# A nanobody against UPF0225 protein D7I43_26390

The surface that this nanobody covers on its target, the bacterial UPF0225 protein D7I43_26390, is built mostly from helices and loops. A glycine-rich loop and a cysteine-bearing helix form one part of it, and a second loop leading into another helix forms the rest.

Target sequence (possibly one domain of the protein): MGTVAKRGRRSSAPGDRAAPCPCGSGGPYARCCGPLHRGEVDAATAEALMRSRFSAFAVGDAGYLLRSWHERTRPARITLDPDRRWTRLEILATDRGGLLDTVGAVEFRAHYRAAGRPGTLTERSRFVRADGRWVYLDAEPG

Starting nanobody: QVQLVESGGGLVQPGRSLRLSCAASGYPNPDSLQAWYRQAPGKQRELVASIFGTLPFNYADSVKGRFTISRDNGKNTVYLQMNSLKPEDTAVYYCNVLTVDYWGQGTQVTVSS

The two are predicted to dock like this:
């Protein structure tokens, strides 16, 4: 009985210049959501903010998650689960959240792996403009 | 081969508007992430705005509310509408397709009295 050694594919680190952005744009993280996470630009739409927050979960940027959270609803700190690996984001629906809007909502399904098992989170998140910037407000009750 | 042609630059007075165009040919995916960058003399190239498909994605704080990025229905041309131009907006503006890291040759915008 022979055993062929399996060669696992190492996933690209989200901070790698060439690594695809977790948000699903197809562009490299360093030039897609990276500038948002570094504070160099702001999200143009609520969906763009949602995608950037998913990327922050994926790369472990708790600071960005707090900075993009409405002051009234923001927790004092975020503890990200190091054993939960976010893998894909699906945008299911949006309501307002455009360039001229001040409120918006995004319904999404986020995929992850934890303890070797796949899982999903489906949520409808609300967003508002605060001081000219889109910020996350809260999730609608499910 | 992908080719990007920027146009629409020029010399304008402060407070005026310009519309930059980035026309793509040989483009493998018109829905790809695309951006406008600018570089002023002696400064590093900076991201101005980006668009993913038809979804506006990012704006630099210095242009928010004044510039609008968009893509036409045919998805071959990305625009940057630049309103309320300031001398600080003077730069060479570059179009970039981030998925394949391809750049146009740039178009000069000069805002001066």
């Amino acid at each position: 009985m022979g055993t062929v050694a399996k060669r696992g594919r190492r996933s690209s680190a989200p901070g790698d210049r060439a690594a695809p952005c977790p948000c699903g744009s197809g562009g490299p993280y360093a030039r897609c959501c990276g500038p948002l996470h570094r504070g160099e630009v702001d999200a143009a739409t609520a969906e763009a903010l949602m995608r950037s927050r998913f990327s922050a979960f994926a790369v472990g940027d708790a600071g960005y998650l707090l900075r993009s959270w409405h002051e009234r609803t923001r927790p004092a700190r975020i503890t990200l689960d190091p054993d939960r690996r976010w893998t894909r984001l699906e945008i299911l629906a949006t309501d307002r959240g455009g360039l001229l809007d001040t409120v918006g909502a995004v319904e999404f399904r986020a995929h992850y792996r934890a303890a070797g098992r796949p899982g999903t989170l489906t949520e409808r998140s609300r967003f508002v403009r605060a001081d000219g910037r889109w910020v996350y407000l809260d999730a609608e009750p499910g | 081969q992908v080719q990007l042609v920027e146009s629409g630059g020029g010399l304008v007075q402060p407070g005026r508007s310009l519309r930059l165009s980035c026309a793509a040919s040989g483009y493998p995916n018109p829905d790809s992430l695309q951006a406008w960058y600018r570089q002023a003399p002696g400064k590093q190239r900076e991201l101005v705005a980006s668009i993913f498909g038809t979804l506006p994605f990012n704006y630099a704080d210095s242009v928010k509310g004044r510039f609008t990025i968009s893509r036409d229905n045919g998805k071959n041309t990305v625009y940057l509408q630049m309103n309320s131009l300031k001398p600080e907006d003077t730069a060479v503006y570059y179009c970039n397709v981030l998925t394949v890291d391809y750049w146009g040759q740039g178009t000069q915008v000069t805002v001066s009295s």

Residues are numbered sequentially along each chain, without an antibody numbering scheme. All structures here are computed, and every rise, fall or lack of change in affinity is likewise an estimate rather than a measurement. Each candidate carries substitutions in the nanobody and is compared with the template, the best design so far.

## CDR2 along the target's loop and helices

The first candidate carries Y59K, and predicted affinity falls sharply. In the template, Y59 packs against target A44 and forms a backbone-to-backbone hydrogen bond with target D42. With lysine, the complex cannot be modelled reliably. A positive charge might seem to suit the nearby aspartate, but the existing bond uses the main chain, and lysine may be a poor partner for the nonpolar alanine.

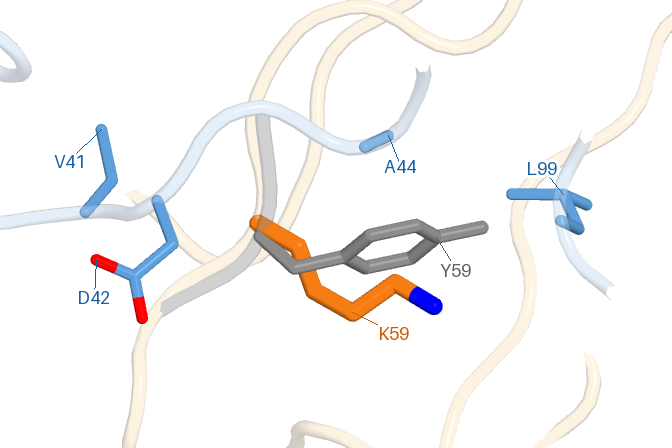
Y59K laid onto the template's pose near target D42 and A44, with the old side chain gray, the new one orange and target residues blue. In every panel, a dashed line is a polar contact in that particular model; the text follows the consensus of the predictions, so the two can differ.

With P56Q+N58Y, predicted affinity drops steeply. Template P56 rests on target T45 and L99, and its backbone hydrogen-bonds to T45. Binder N58 hydrogen-bonds to the backbone of target C32 and lies against L36 and V41. No dependable pose emerges for the candidate. Either the loss of proline's rigidity or the bulk of tyrosine could be responsible.

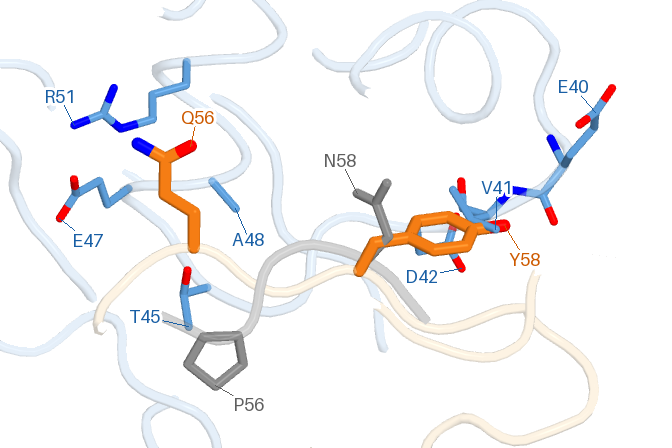
P56Q+N58Y on the template's pose, near target V41, D42 and T45.

L33V+Y59W also brings a large fall in predicted affinity. The template's L33, in CDR1, packs on target C32, while its Y59 sits by target A44. Valine shortens the reach of the first side chain and tryptophan enlarges the second. The candidate's placement is uncertain, and the two effects cannot be separated.

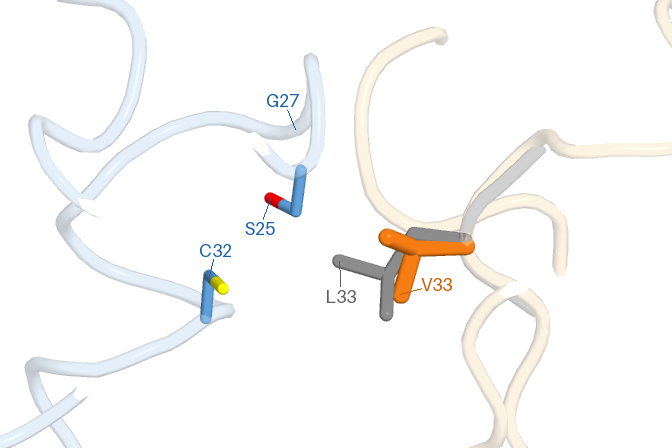
L33V on the template's pose, near target S25, G27 and C32.

Predicted affinity falls far with F57L alone. Binder F57 lies among target C32, C33, A48 and R51, and its backbone pairs with that of A44. Leucine is also hydrophobic, yet it yields no trustworthy pose. This site probably needs the size and flat shape of the phenyl ring to span both helices.

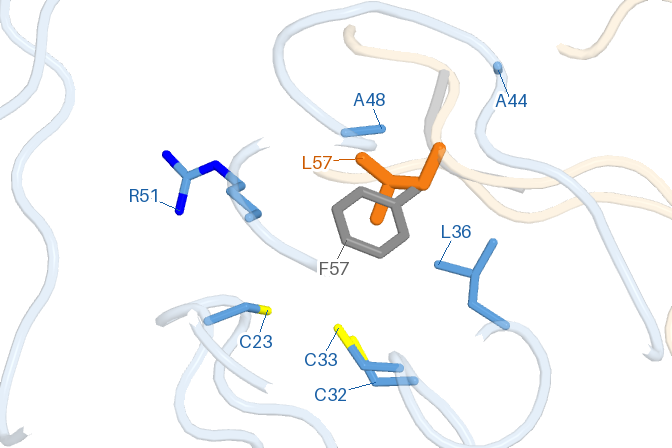
F57L on the template's pose, among target C32, C33, A48 and R51.

For Y59L, predicted affinity rises substantially. Leucine keeps both the backbone bond to target D42 and the packing on A44. The gains appear elsewhere: binder F52 now reaches target G24, and binder F57 adds target C23 and L36. A compact, nonpolar side chain at 59 may let CDR2 settle more closely, although the contacts at 59 itself do not explain the rise. This candidate becomes the template.

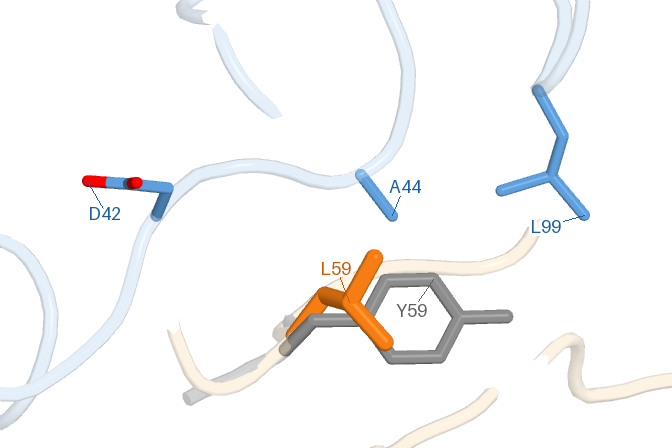
Y59L beside target D42, A44 and L99.

## CDR2 and the neighbouring CDR1

F52T+L59N lowers predicted affinity greatly. Template F52 covers target G24, S25 and R51, and L59 lies against target A44. Both replacements are small and polar, and the model finds no convincing placement. Lost nonpolar surface is a plausible cause at either position.

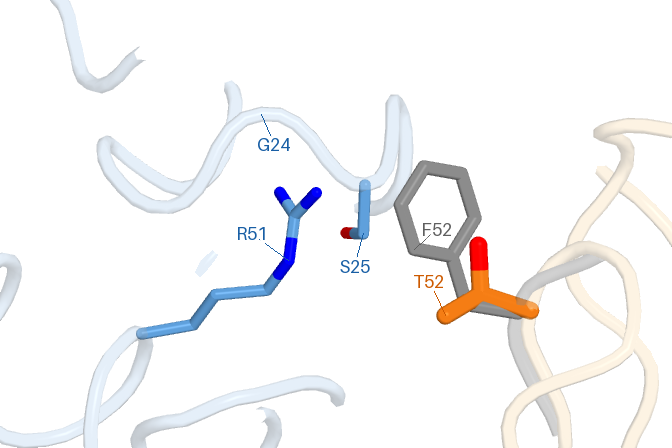
F52T on the template's pose, near target G24, S25 and R51.

The candidate L33I+P56F shows a steep fall in predicted affinity. The template's contacts here are L33 with target C32, and P56 with target T45 and L99. Isoleucine branches closer to the backbone than leucine, while phenylalanine is larger and less constrained than proline. Both are hydrophobic, so shape may be the difficulty, but no reliable pose shows which matters.

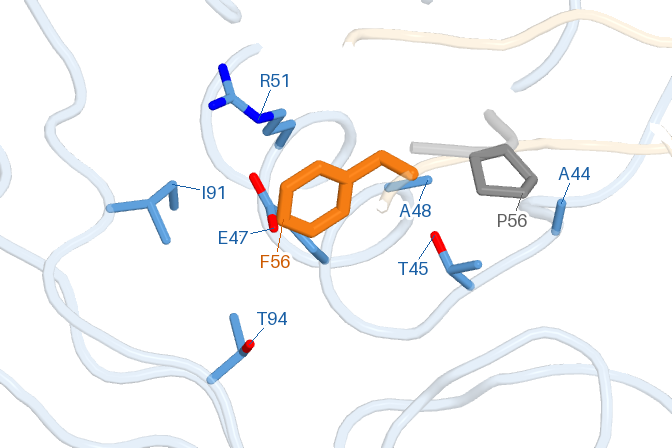
P56F on the template's pose, near target T45, E47 and R51.

When L33V is combined with F52Q, predicted affinity is again much lower. The pair shortens the side chain touching target C32 and replaces the ring over target G24, S25 and R51 with a flexible amide. The binding pose becomes uncertain. L33V has now appeared with two different partners, but its own effect remains unknown.

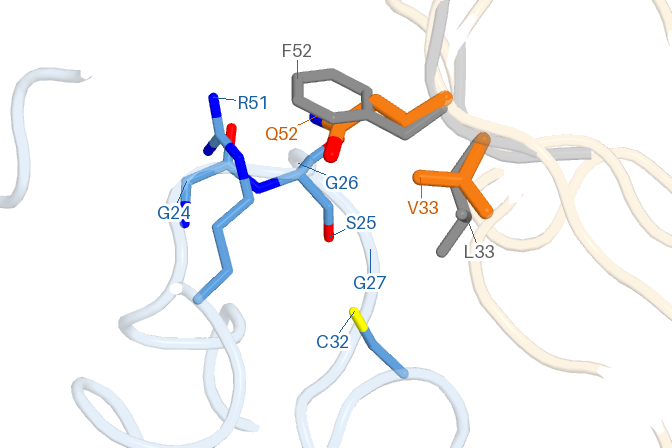
L33V+F52Q on the template's pose, near target S25, C32 and R51.

Predicted affinity falls heavily for F52L+L55H. Template L55 packs on target T45 and E47, close to where F52 meets target R51. Leucine at 52 gives up the aromatic face, and histidine at 55 brings in a polar ring. Either could disturb the fit, and the candidate has no dependable pose.

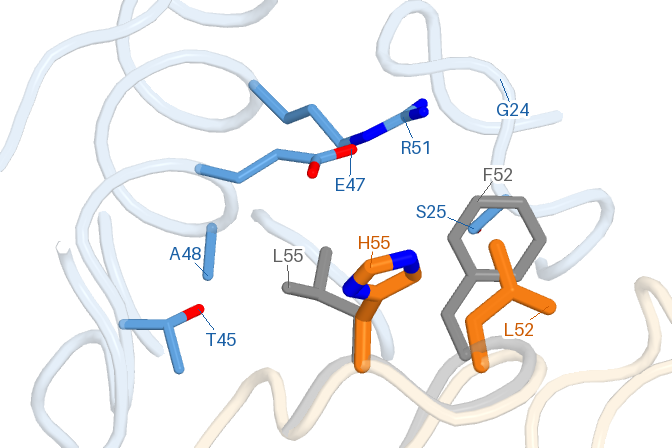
F52L+L55H on the template's pose, near target S25, T45, E47 and R51.

N58D by itself causes a large drop in predicted affinity. The template's asparagine hydrogen-bonds to the backbone of target C32, beside target L36 and V41, whereas the aspartate candidate cannot be placed with confidence. The two side chains are nearly the same size, which points to chemistry. Aspartate cannot donate a hydrogen bond to a backbone carbonyl, and it puts a charge beside nonpolar groups.

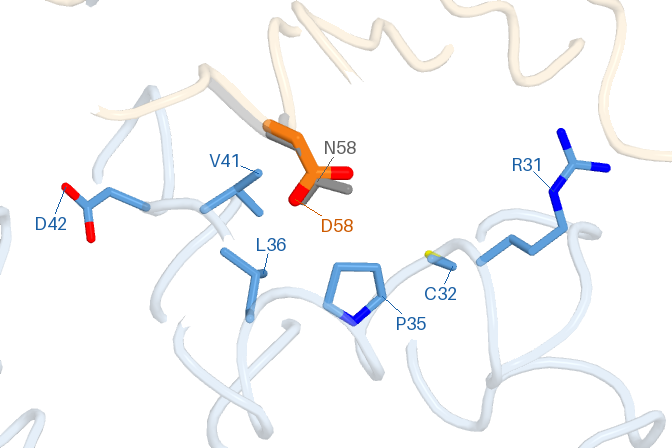
N58D on the template's pose, near target C32, L36 and V41.

With L55P, predicted affinity falls markedly. Leucine lies along target T45 and E47, while proline gives no credible pose. Proline removes a backbone NH and creates two consecutive prolines with binder P56, so it may distort this stretch of CDR2.

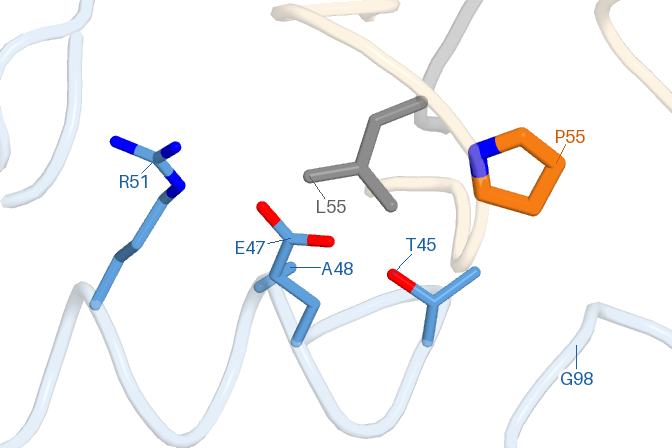
L55P on the template's pose, near target T45 and E47.

## CDR3 and the glycine-rich loop

L98G+T99E raises predicted affinity by a large margin. Previously, binder L98 packed on target R31 and binder T99 on target G26. Now the pose shifts: G98 only brushes target G26, G27 and P28, and E99 grazes G26 and G27.

The firmer new contacts come from CDR1. Binder S32 packs on target G26, while binder L33 meets target G27 and forms a backbone-to-backbone hydrogen bond with S25. In exchange, binder Y37 loses its hydrogen bond to target R31, binder L59 leaves target A44, and binder T68 leaves target L99. Removing the leucine may let CDR1 approach the loop, though this pair alone cannot apportion the credit. Both substitutions enter the template.

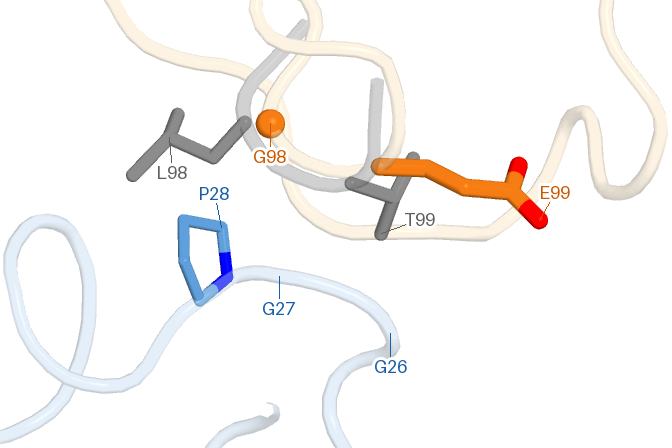
L98G+T99E near target G26, G27 and P28, with the old binder laid onto the new pose.

Predicted affinity falls sharply with E99G. The glutamate had only slight contact with target G26 and G27, and glycine just skims target P28. The pose moves, breaking the packing of binder S32 on target G26, the backbone bond from binder L33 to target S25, and the packing of binder D101 on target R31. E99 therefore seems to act indirectly, perhaps because consecutive glycines leave CDR3 too flexible.

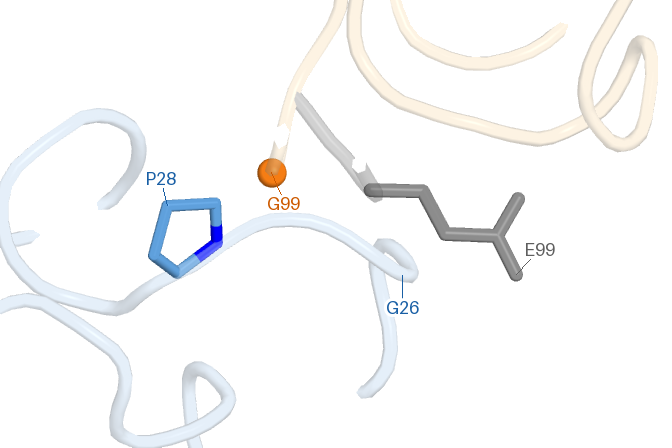
E99G near target G26 and P28.

For D101E+Y102N, predicted affinity falls, though less steeply. Template D101 packs on target R31 and forms a salt bridge with it, while Y102 grazes target R10. Neither replacement holds a stable contact. In the shifted pose, binder L59 regains target A44 and binder N96 hydrogen-bonds to target R31, but binder S32 leaves target G26. The lost salt bridge is a likely cause, since a longer acid need not preserve its geometry, but Y102N may contribute.

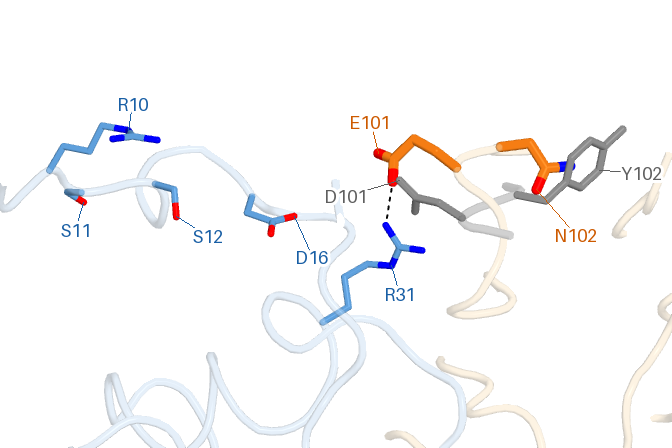
D101E+Y102N near target R10 and R31.

## The nonpolar side chains of CDR2

F52H+F57D sends predicted affinity far below the template's. There, F52 packs on target S25 and R51, and F57 is surrounded by target C23, C32, C33, L36, A48 and R51. The candidate has no reliable pose. Burying aspartate among those mostly nonpolar groups should be costly even with an arginine nearby, although the histidine's share is unknown.

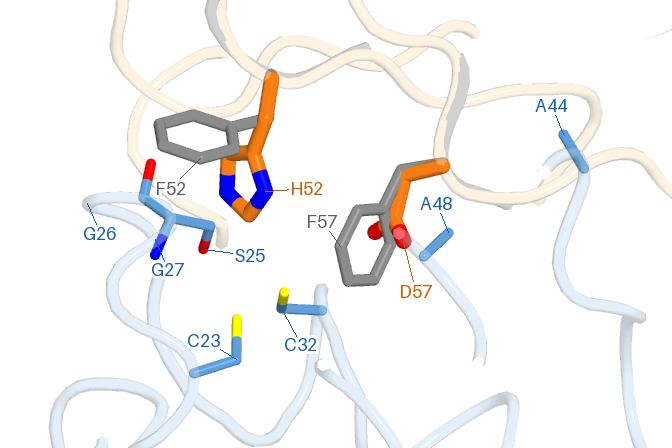
F52H+F57D on the template's pose, near target C23, S25, C32 and A48.

L55V leaves predicted affinity essentially unchanged. Valine keeps the contact with target E47 but no longer reaches T45, and elsewhere binder D101 stops packing on target R31. Set beside L55P, this suggests that position 55 tolerates a shorter aliphatic side chain if the backbone is undisturbed. The template keeps leucine.

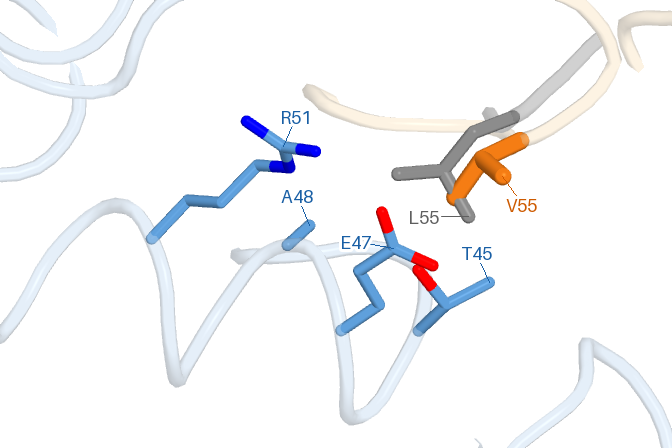
L55V near target T45 and E47.

With F57Y+Y102R, predicted affinity falls a long way. Tyrosine retains none of F57's contacts, including the backbone bond to target A44, and arginine loses Y102's light touch on target R10. The pose shifts, separating binder S32 and L33 from target G26 and S25, and binder W103 from target R31. There may be no room for a hydroxyl at 57, but the new positive charge at 102 could also be responsible.

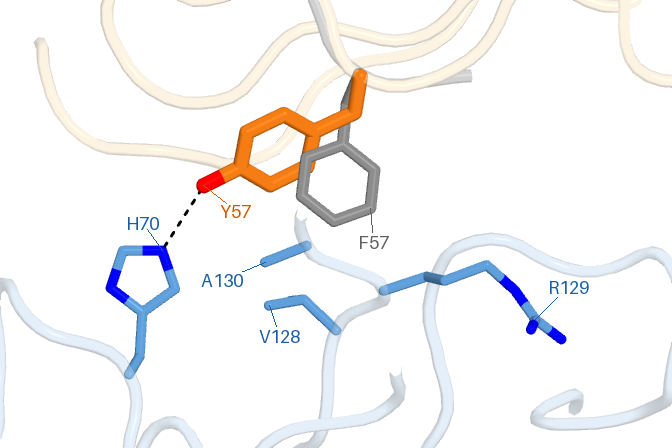
F57Y near target H70, V128, R129 and A130, with the old binder laid onto the new pose.

## What the target wants from a binder

The best design carries Y59L+L98G+T99E. Its predicted affinity is far above that of the starting nanobody, and its interface is modelled with confidence.

Final nanobody: QVQLVESGGGLVQPGRSLRLSCAASGYPNPDSLQAWYRQAPGKQRELVASIFGTLPFNLADSVKGRFTISRDNGKNTVYLQMNSLKPEDTAVYYCNVGEVDYWGQGTQVTVSS

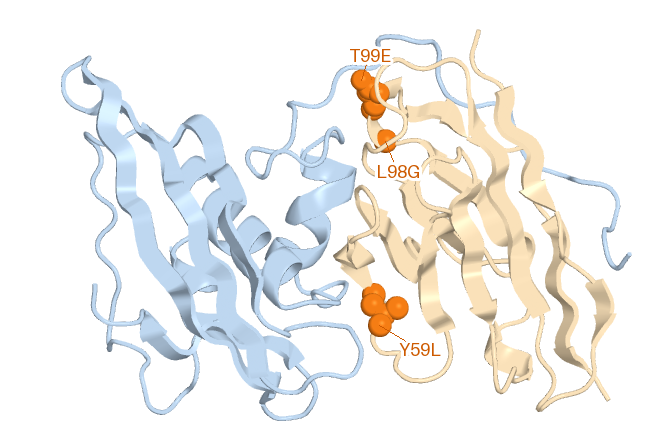
The whole final complex, with the target pale blue, the binder pale orange and side chains that differ from the start as orange spheres.

The predictions favor an interface centred on CDR2. Binder F57 fills the mostly nonpolar site between the target's helices, and N58 offers a neutral amide to the backbone of target C32. The backbones of binder residues 56, 57 and 59 bond to target T45, A44 and D42, respectively. Leucine is the preferred side chain at 59, and leucine or valine serves at 55. Binder L33, F52 and P56 are best retained, although they were only changed alongside other residues.

Around this core, the models favor G98 with E99, which accompany the approach of CDR1 to the target's glycine-rich loop, and aspartate at 101 to pair with target R31. In the framework, binder L47 packs on target P35 and V41, and binder K64 forms a salt bridge with target D42; neither was varied.

The clearest substitutions to avoid, as computed, are proline at 55, leucine at 57, aspartate at 58, lysine at 59, and glycine at 99 next to G98.